# Recognizing a mixed surface on coronafacic acid synthetase

A protein surface that interleaves nonpolar side chains with charged and hydroxyl-bearing ones poses an awkward chemical problem. A partner has to displace water from the oily parts without stranding the polar groups beside them. The site considered here, on bacterial coronafacic acid synthetase (the sequence may represent a single domain), is such a surface, and the partner is a helical minibinder of 81 residues. All structures and outcomes come from computational prediction, and real binding may differ.

Target sequence: MTMQSDKQSVIERIKKIVATQLDVDIPIDQIGNEDGFLSAIGVDSIGFIELRYQCEAEFDIKVKDEDFTPKNFLNCETLSAFILGKKETSKI

Starting binder: LSGLTEEELQELAFEVVPSVLELLETVRAVAAKYPGDGEIVREYVRRLLAHKARADALLAEIREAILEVAEERARREAGNN

A model of the two together, with the target as the first chain:
């Protein structure tokens, strides 16, 4: 799998979490890669907490408090980049 | 909230979210430690729900501010300045 394919797969898996686990009432096909979780999608406080945990479980990573930042959790694009970077360092 | 950038508003939102996480973890710990004591768990659930309501009200204010900044930027870019 190429880097681009891995990122697209990660993004689709994030969108599935958002659409099905975060109680945001938005269809998965309406979630844009750069739609802000807060500003466009409307994820609430519990939703962000659940997003963090679901990403840890889905991608087998640890999201430290210092990684739980607005830059990493801005949208699907930034979150997928963070996840891929975390998986690379975890393997090493 | 007026006068903050979108990035600063998003940063403020991520100061709010961890406080809810801390209380949620406390409720989970209380429930695990006292599985047969619904009164103490219910009290902590009440505290969590009250804090979440305040947190989400602030997130809603932040979201509105972000949308206003984005709308103003779009208006300027589409307008005659």
């Amino acid at each position: 799998m190429t880097m681009q394919s891995d990122k697209q797969s990660v993004i689709e898996r994030i969108k599935k979490i958002v659409a099905t686990q975060l109680d945001v009432d938005i269809p998965i096909d309406q979630i844009g890669n750069e739609d802000g979780f807060l500003s466009a999608i409307g994820v609430d406080s519990i939703g962000f907490i659940e997003l963090r945990y679901q990403c840890e479980a889905e991608f087998d990573i640890k999201v430290k408090d210092e990684d739980f930042t607005p830059k990493n959790f801005l949208n699907c694009e930034t979150l997928s980049a963070f996840i891929l970077g975390k998986k690379e360092t975890s393997k090493i | 909230l007026s006068g903050l950038t979108e990035e600063e508003l998003q940063e403020l939102a991520f100061e709010v979210v961890p406080s809810v996480l801390e209380l949620l973890e406390t409720v989970r710990a209380v429930a695990a430690k006292y599985p047969g004591d619904g009164e103490i768990v219910r009290e902590y659930v009440r505290r969590l729900l009250a804090h979440k309501a305040r947190a989400d009200a602030l997130l809603a204010e932040i979201r509105e501010a972000i949308l206003e900044v984005a709308e103003e930027r779009a208006r300027r870019e589409a307008g005659n300045n």

Each variant is made from the baseline, the best design up to that point, and compared with it. Substitutions are always in the binder.

## 1. P18->F

P18 lies in the binder's first helix. Its contacts are unknown, because the starting design has no reliable placement on the target.

The substitution is predicted to strengthen binding greatly, and the variant becomes the baseline. F18 rests against target D65 and F68. Proline lacks a backbone NH and disturbs a helix, so the gain may come both from removing it and from supplying a side chain long enough to reach the target.

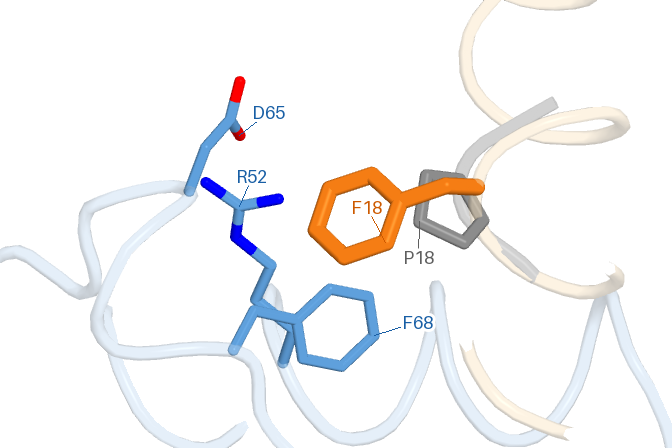
P18->F near target R52, D65 and F68, with the old side chain in gray, the new one in orange and target residues in blue. Each close-up shows one of several predicted models, with close polar atoms joined by dashes; the text follows the consensus of the predictions, so the two can differ.

## 2. F14->I

One turn earlier in the same helix, F14 nestles among target F48, F68, T69, P70 and F73.

This variant ranks far worse, and F14 stays. I14 reaches T69 and P70 but none of the phenylalanines. Isoleucine is also hydrophobic, but its short, branched shape apparently cannot stand in for a broad ring in this aromatic cluster.

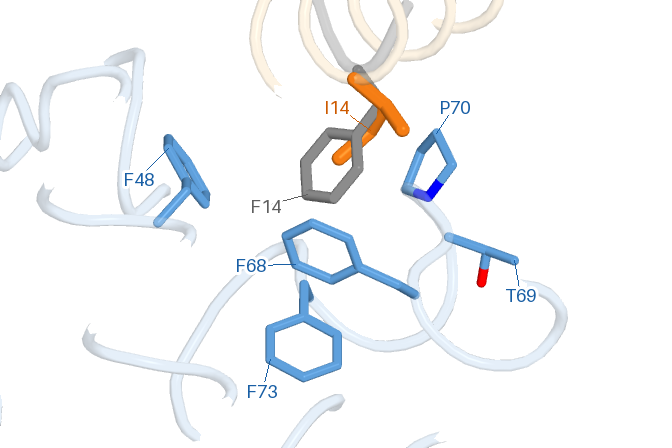
F14->I with target F48, F68, T69, P70 and F73.

## 3. L59->Q

L59, in the second helix, lies against target D44 and S45.

Predicted binding weakens sharply, so leucine is retained. Q59 touches S45 and hydrogen-bonds to its backbone, and binder V17 also meets S45. However, position 59 leaves D44, while binder D56 loses both its packing on D44 and its bond to the S45 backbone. The new hydrogen bond seems to come at the expense of a better arrangement.

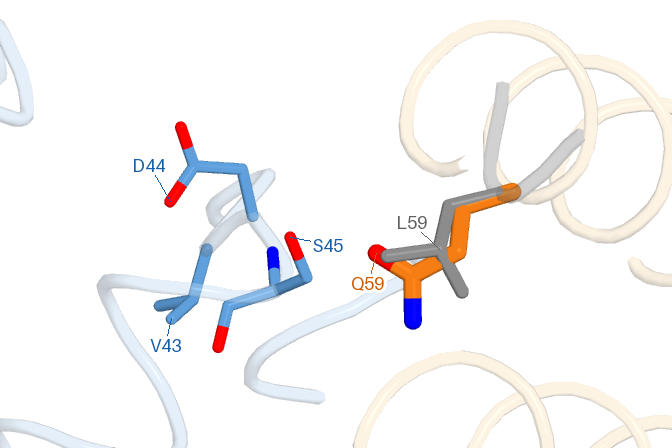
L59->Q with target V43, D44 and S45.

## 4. L21->M

L21 projects from the first helix onto target I49.

The variant ranks worse and is set aside. M21 keeps I49 and also reaches target F68, so the contacts do not explain the decline. One possibility is that the more flexible methionine costs more to hold in place.

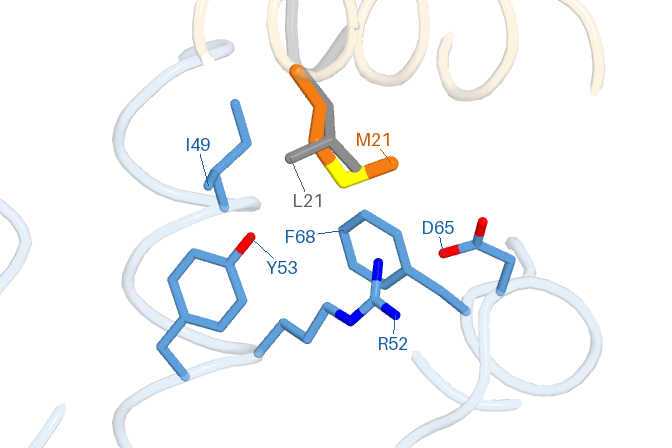
L21->M with target I49, R52, Y53, D65 and F68.

## 5. D56->E

D56, in the second helix, hydrogen-bonds to the side chain and backbone of target S45. It also presses against target D44, despite their shared negative charge.

Lengthening this acid is predicted to weaken binding substantially, and the baseline stands. E56 makes the same contacts, and binder V17 gains one with S45, leaving no evident cause. The extra methylene may make the hydrogen-bond geometry less favorable.

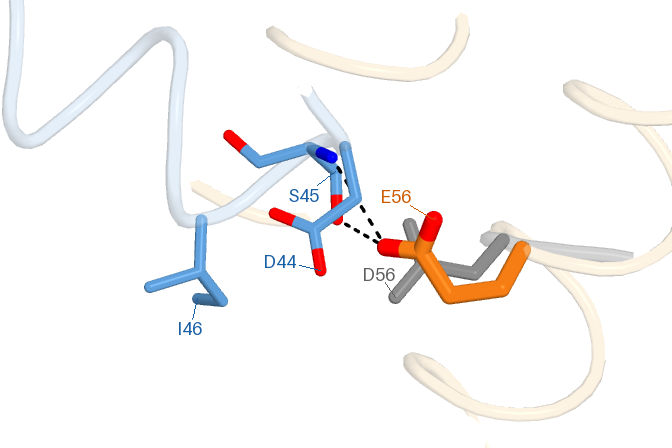
D56->E with target D44, S45 and I46.

## 6. D56->V

Here the same aspartate, bonded to target S45 and close to target D44, gives way to a small nonpolar residue.

The result ranks far worse, and D56 remains. The model can no longer place the binder with confidence. Valine removes the like-charge pairing but cannot accept hydrogen bonds. Together with the glutamate result, this suggests that the position needs an acceptor of a particular reach.

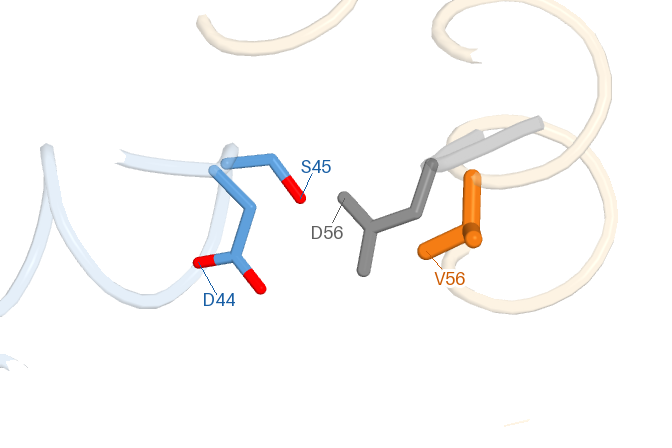
D56->V with target D44 and S45.

## 7. I66->F

Farther along the second helix, I66 only grazes target L38 and S39.

A large loss in predicted binding follows, and isoleucine is kept. F66 settles against S39 but has no contact with L38. The ring may be too bulky for this edge of the interface, although the contacts alone hardly account for so large an effect.

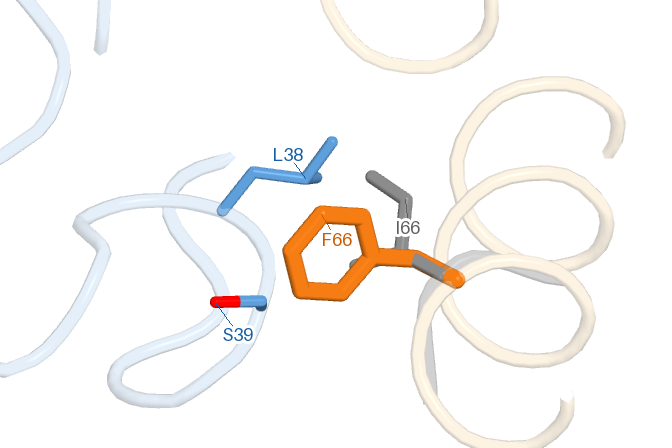
I66->F with target L38 and S39.

## 8. F18->I + V20->T + L59->K

In the baseline, F18 contacts target D65 and F68, V20 lies on target S45, I46 and I49, and L59 covers target D44 and S45.

The combination ranks far worse and is discarded. No dependable complex emerges. The substitutions shorten one side chain and make two nonpolar contacts polar, and their effects cannot be separated. Whatever attraction K59 might offer to D44 does not rescue the set.

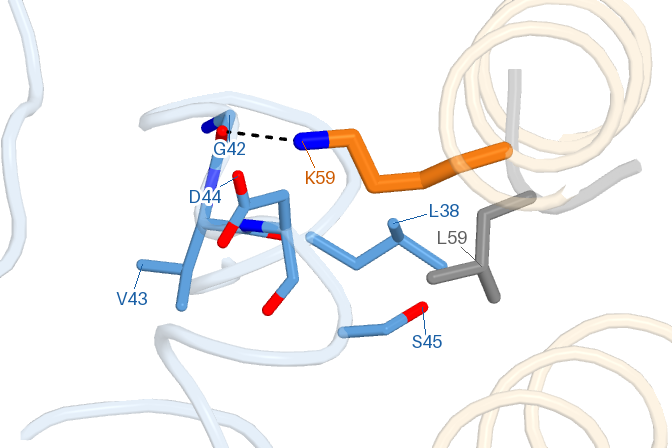
L59->K, one of the substitutions in this variant, with target L38, G42, V43, D44 and S45.

## 9. F18->R

The ring of F18, which leans on target D65 and F68, is exchanged for a long, positively charged side chain.

Predicted binding is essentially unchanged, and the baseline keeps F18. R18 replaces the packing with a hydrogen bond to the backbone of F68. An aromatic ring is thus not required here, which suggests that the gain in variant 1 owes much to losing proline or to reaching the target by either means.

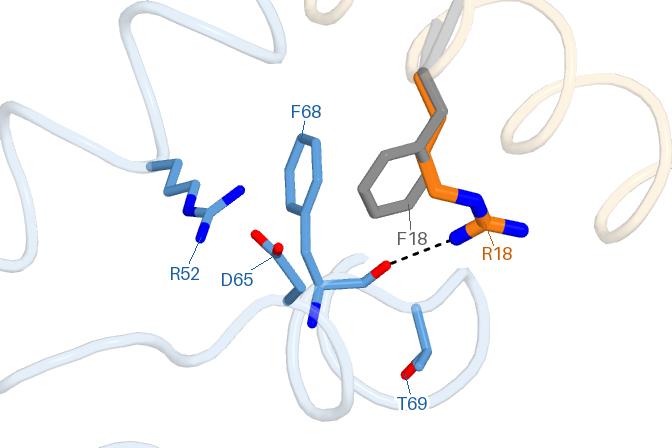
F18->R with target R52, D65, F68 and T69.

## 10. L59->E

This substitution puts an acid where L59 meets target D44 and S45.

It is predicted to weaken binding severely and is not adopted. The binder's position becomes uncertain. A carboxylate would add negative charge near target D44 and binder D56, but neutral glutamine also fares badly, so loss of leucine's nonpolar fit is the likelier common cause.

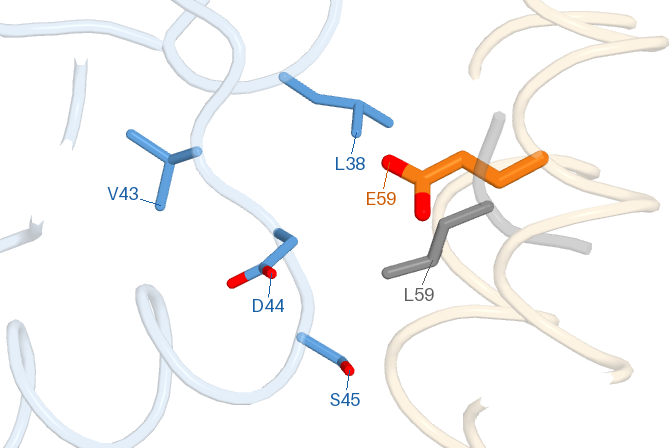
L59->E with target L38, V43, D44 and S45.

## 11. Q10->E + E25->R + V69->A

Q10, early in the first helix, touches target P70. Neither E25, later in that helix, nor V69, in the second, has a persistent contact with the target.

This variant ranks better, and all three substitutions enter the baseline. E10 touches target P70 and L74, while A69 makes no stable contact. R25 forms a salt bridge with target D65, though it also approaches the like-charged target R52. Elsewhere, binder L21 reaches target F68, and binder E22 comes near the like-charged D65. The salt bridge is a plausible contributor, but no substitution can be credited individually.

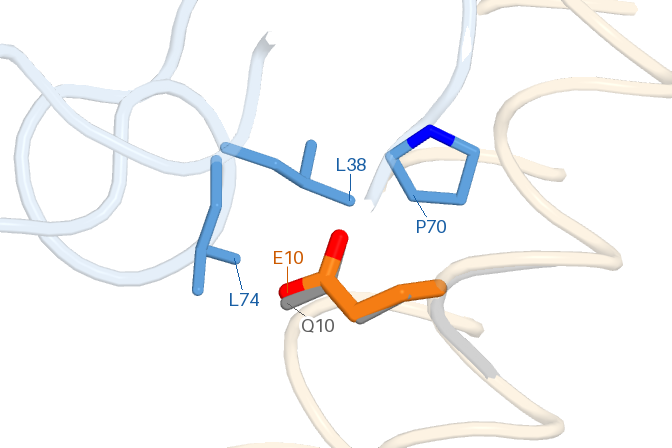
Q10->E, one of the substitutions in this variant, with target L38, P70 and L74.

## 12. L4->K

L4 sits in the loop at the binder's N-terminus and has no lasting contact with the target.

The change is predicted to strengthen binding, and K4 is carried forward. Lysine makes no lasting contact either, so the interface offers no direct explanation. It may suit an exposed position better, or add a weak long-range attraction to the target's acidic groups.

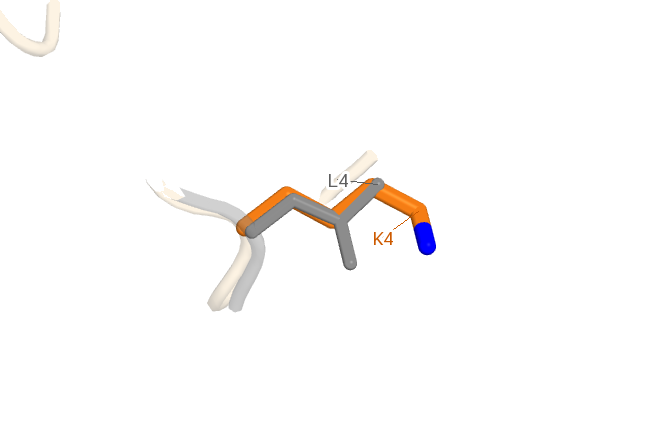
L4->K, with no target residue close enough to be drawn.

## 13. L67->I

L67, in the second helix, brushes target S39.

The ranking holds about level, and L67 stays. I67 touches S39 just as lightly, while binder E10, which in this baseline touches only target L74, regains target P70. So peripheral a position probably cannot discriminate between the two isomers.

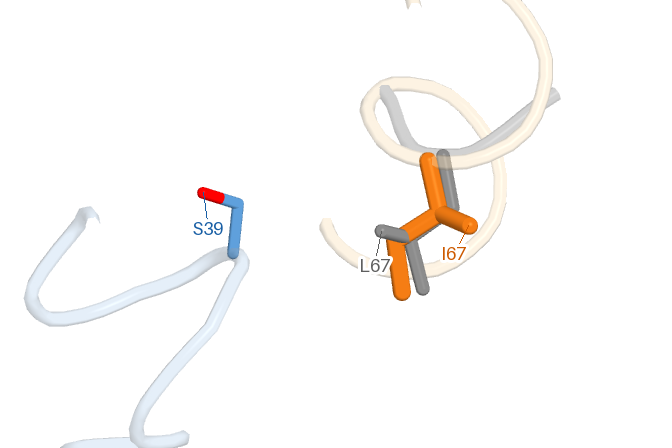
L67->I with target S39.

## 14. E10->R

E10 rests on target L74, and this substitution reverses its charge.

There is no appreciable change in predicted binding, so E10 is retained. R10 touches target P70 and L74, and binder V20 picks up target I46. Both neighbors of position 10 are nonpolar, so the hydrocarbon stem of the side chain may matter more than the charge at its tip.

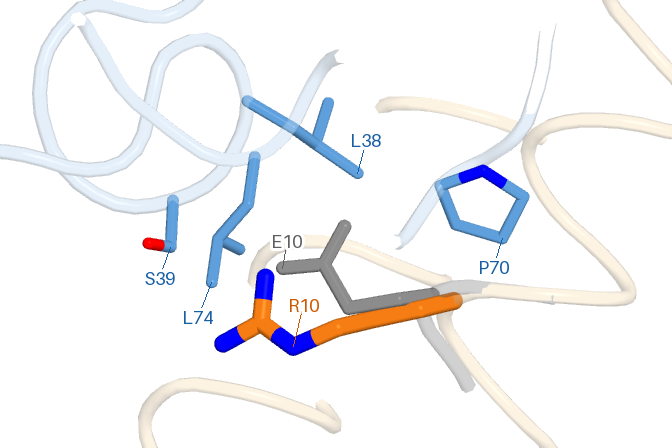
E10->R with target L38, S39, P70 and L74.

## 15. E22->Q + R25->E + R63->V

E22 lies near target D65, and R25 forms a salt bridge with that aspartate while sitting close to target R52. In the second helix, R63 lies along target L38 and S39 and hydrogen-bonds to their backbone.

Together the substitutions rank far worse, and none is kept. The model finds no convincing binding mode. E25 cannot form the bridge to D65, and V63 cannot make arginine's hydrogen bonds. Either loss could outweigh the relief of like-charge pairings, but their shares are unknown.

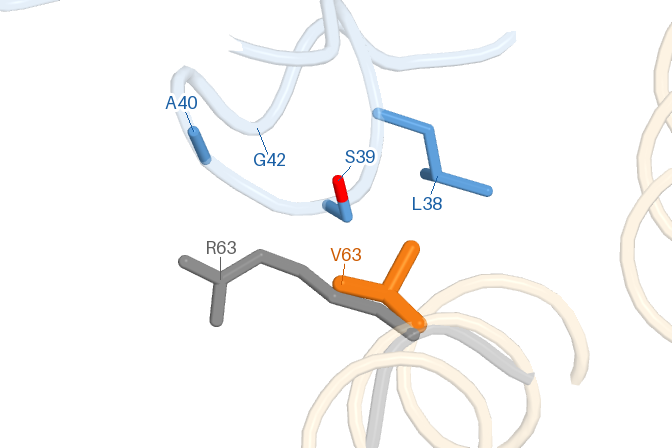
R63->V with target L38, S39, A40 and G42, the variant being superimposed on the baseline's pose.

## 16. F14->L

Leucine takes the place of the ring that contacts target F48, F68, T69, P70 and F73.

Binding is predicted to be much weaker, and F14 is preserved. The binder shifts, with L14 now meeting target L38, F48, P70 and L74. Binder E10 gains contact with target G36 and hydrogen bonds to the backbone of L38 and S39, but binder E11 loses P70 and binder V17 loses F48 and F68. As with isoleucine, an aliphatic side chain seems unable to fill the ring's place, and here the loss spreads to its neighbors.

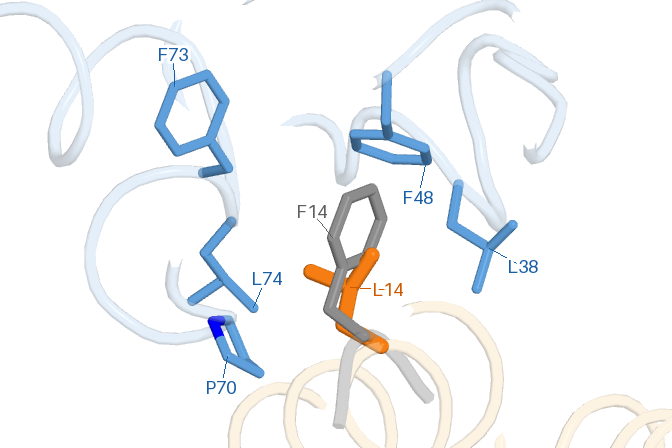
F14->L with target L38, F48, P70, F73 and L74, the old binder being superimposed on the new pose.

## 17. F14->Y + R25->Y + K52->V

F14 occupies the target's aromatic cluster, and R25 pairs with target D65 near target R52. K52, in the binder's second helix, forms a salt bridge with target D44 and lies against target I46.

The variant ranks far below the baseline and is dropped. Y14 keeps the ring's contacts and adds a hydrogen bond to the backbone of target F73. Y25 has no stable contact, and V52 retains only I46. Binder L21 loses target F68 and binder E22 is no longer near D65, while binder E10 and V17 gain target P70 and I49, respectively. Losing both salt bridges is a reasonable explanation, though tyrosine at position 14 cannot be judged separately.

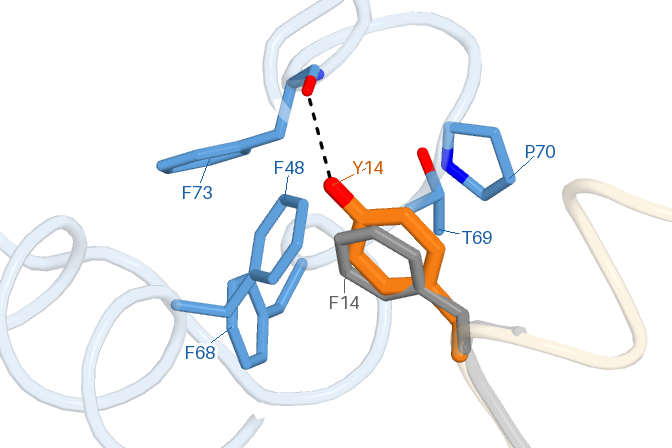
F14->Y, one of the substitutions in this variant, with target F48, F68, T69, P70 and F73.

## 18. V17->Y + L59->Y + R63->L

V17, in the first helix, fits against target F48 and F68. L59 covers target D44 and S45, and R63 lies on target L38 and S39, bonded to their backbone.

The set is predicted to weaken binding markedly, leaving the baseline in place. No trustworthy placement is obtained. The tyrosines may crowd the interface, and leucine cannot reproduce arginine's hydrogen bonds, but the individual effects remain unresolved.

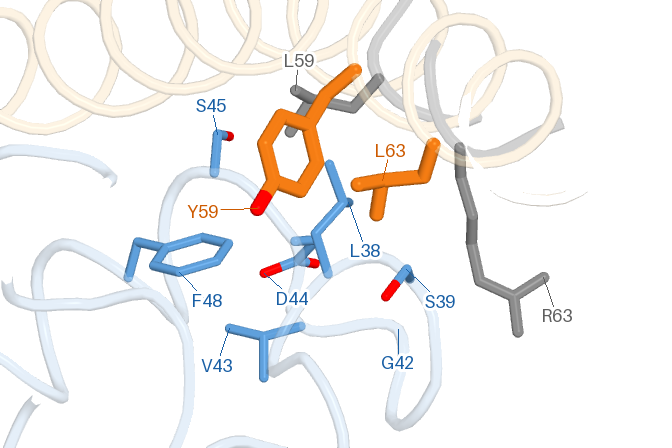
R63->L and L59->Y with target L38, S39, G42, V43, D44, S45 and F48, the variant being superimposed on the baseline's pose.

## The resulting design

The best design is variant 12, which carries L4->K + Q10->E + P18->F + E25->R + V69->A. It ranks far better than the starting binder, and its interface is predicted with confidence.

Final binder: LSGKTEEELEELAFEVVFSVLELLRTVRAVAAKYPGDGEIVREYVRRLLAHKARADALLAEIREAILEAAEERARREAGNN

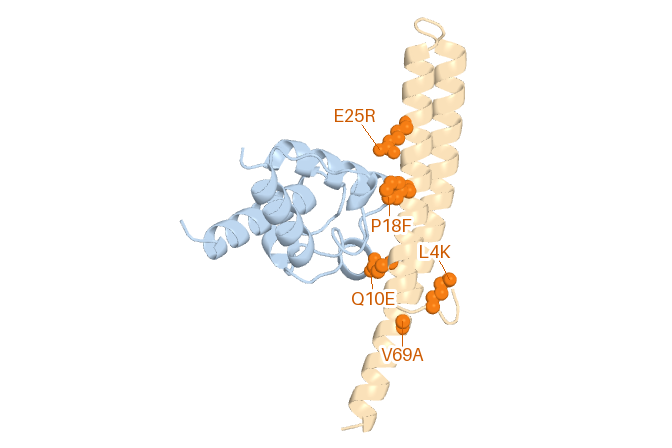
The final complex, with the target in pale blue, the binder in pale orange and the side chains that differ from the start as orange spheres.

## What the target asks of a binder

On the binder's first helix, the predictions favor phenylalanine at position 14, set among target F48, F68, T69, P70 and F73. V17, V20 and L21 extend this nonpolar face over target F48, F68 and I49, with leucine preferred to methionine at 21. Position 18 accepts phenylalanine or arginine, and position 10 accepts either charge. Away from the interface, lysine is preferred to leucine at position 4.

On the second helix, they favor aspartate at 56 for hydrogen bonding to target S45, with leucine at 59 covering D44 and S45. Long basic side chains complete the modelled interface: R25 pairs with target D65, K52 with target D44, and R63 with the backbone of target L38 and S39. The case for these is less direct, since they are altered only in combinations.

The predictions argue against proline at 18, isoleucine or leucine at 14, a longer acid or valine at 56, polar residues at 59 and a bulky ring at 66. At this site they generally favor keeping a well-fitted side chain over trading it for an extra contact or hydrogen bond.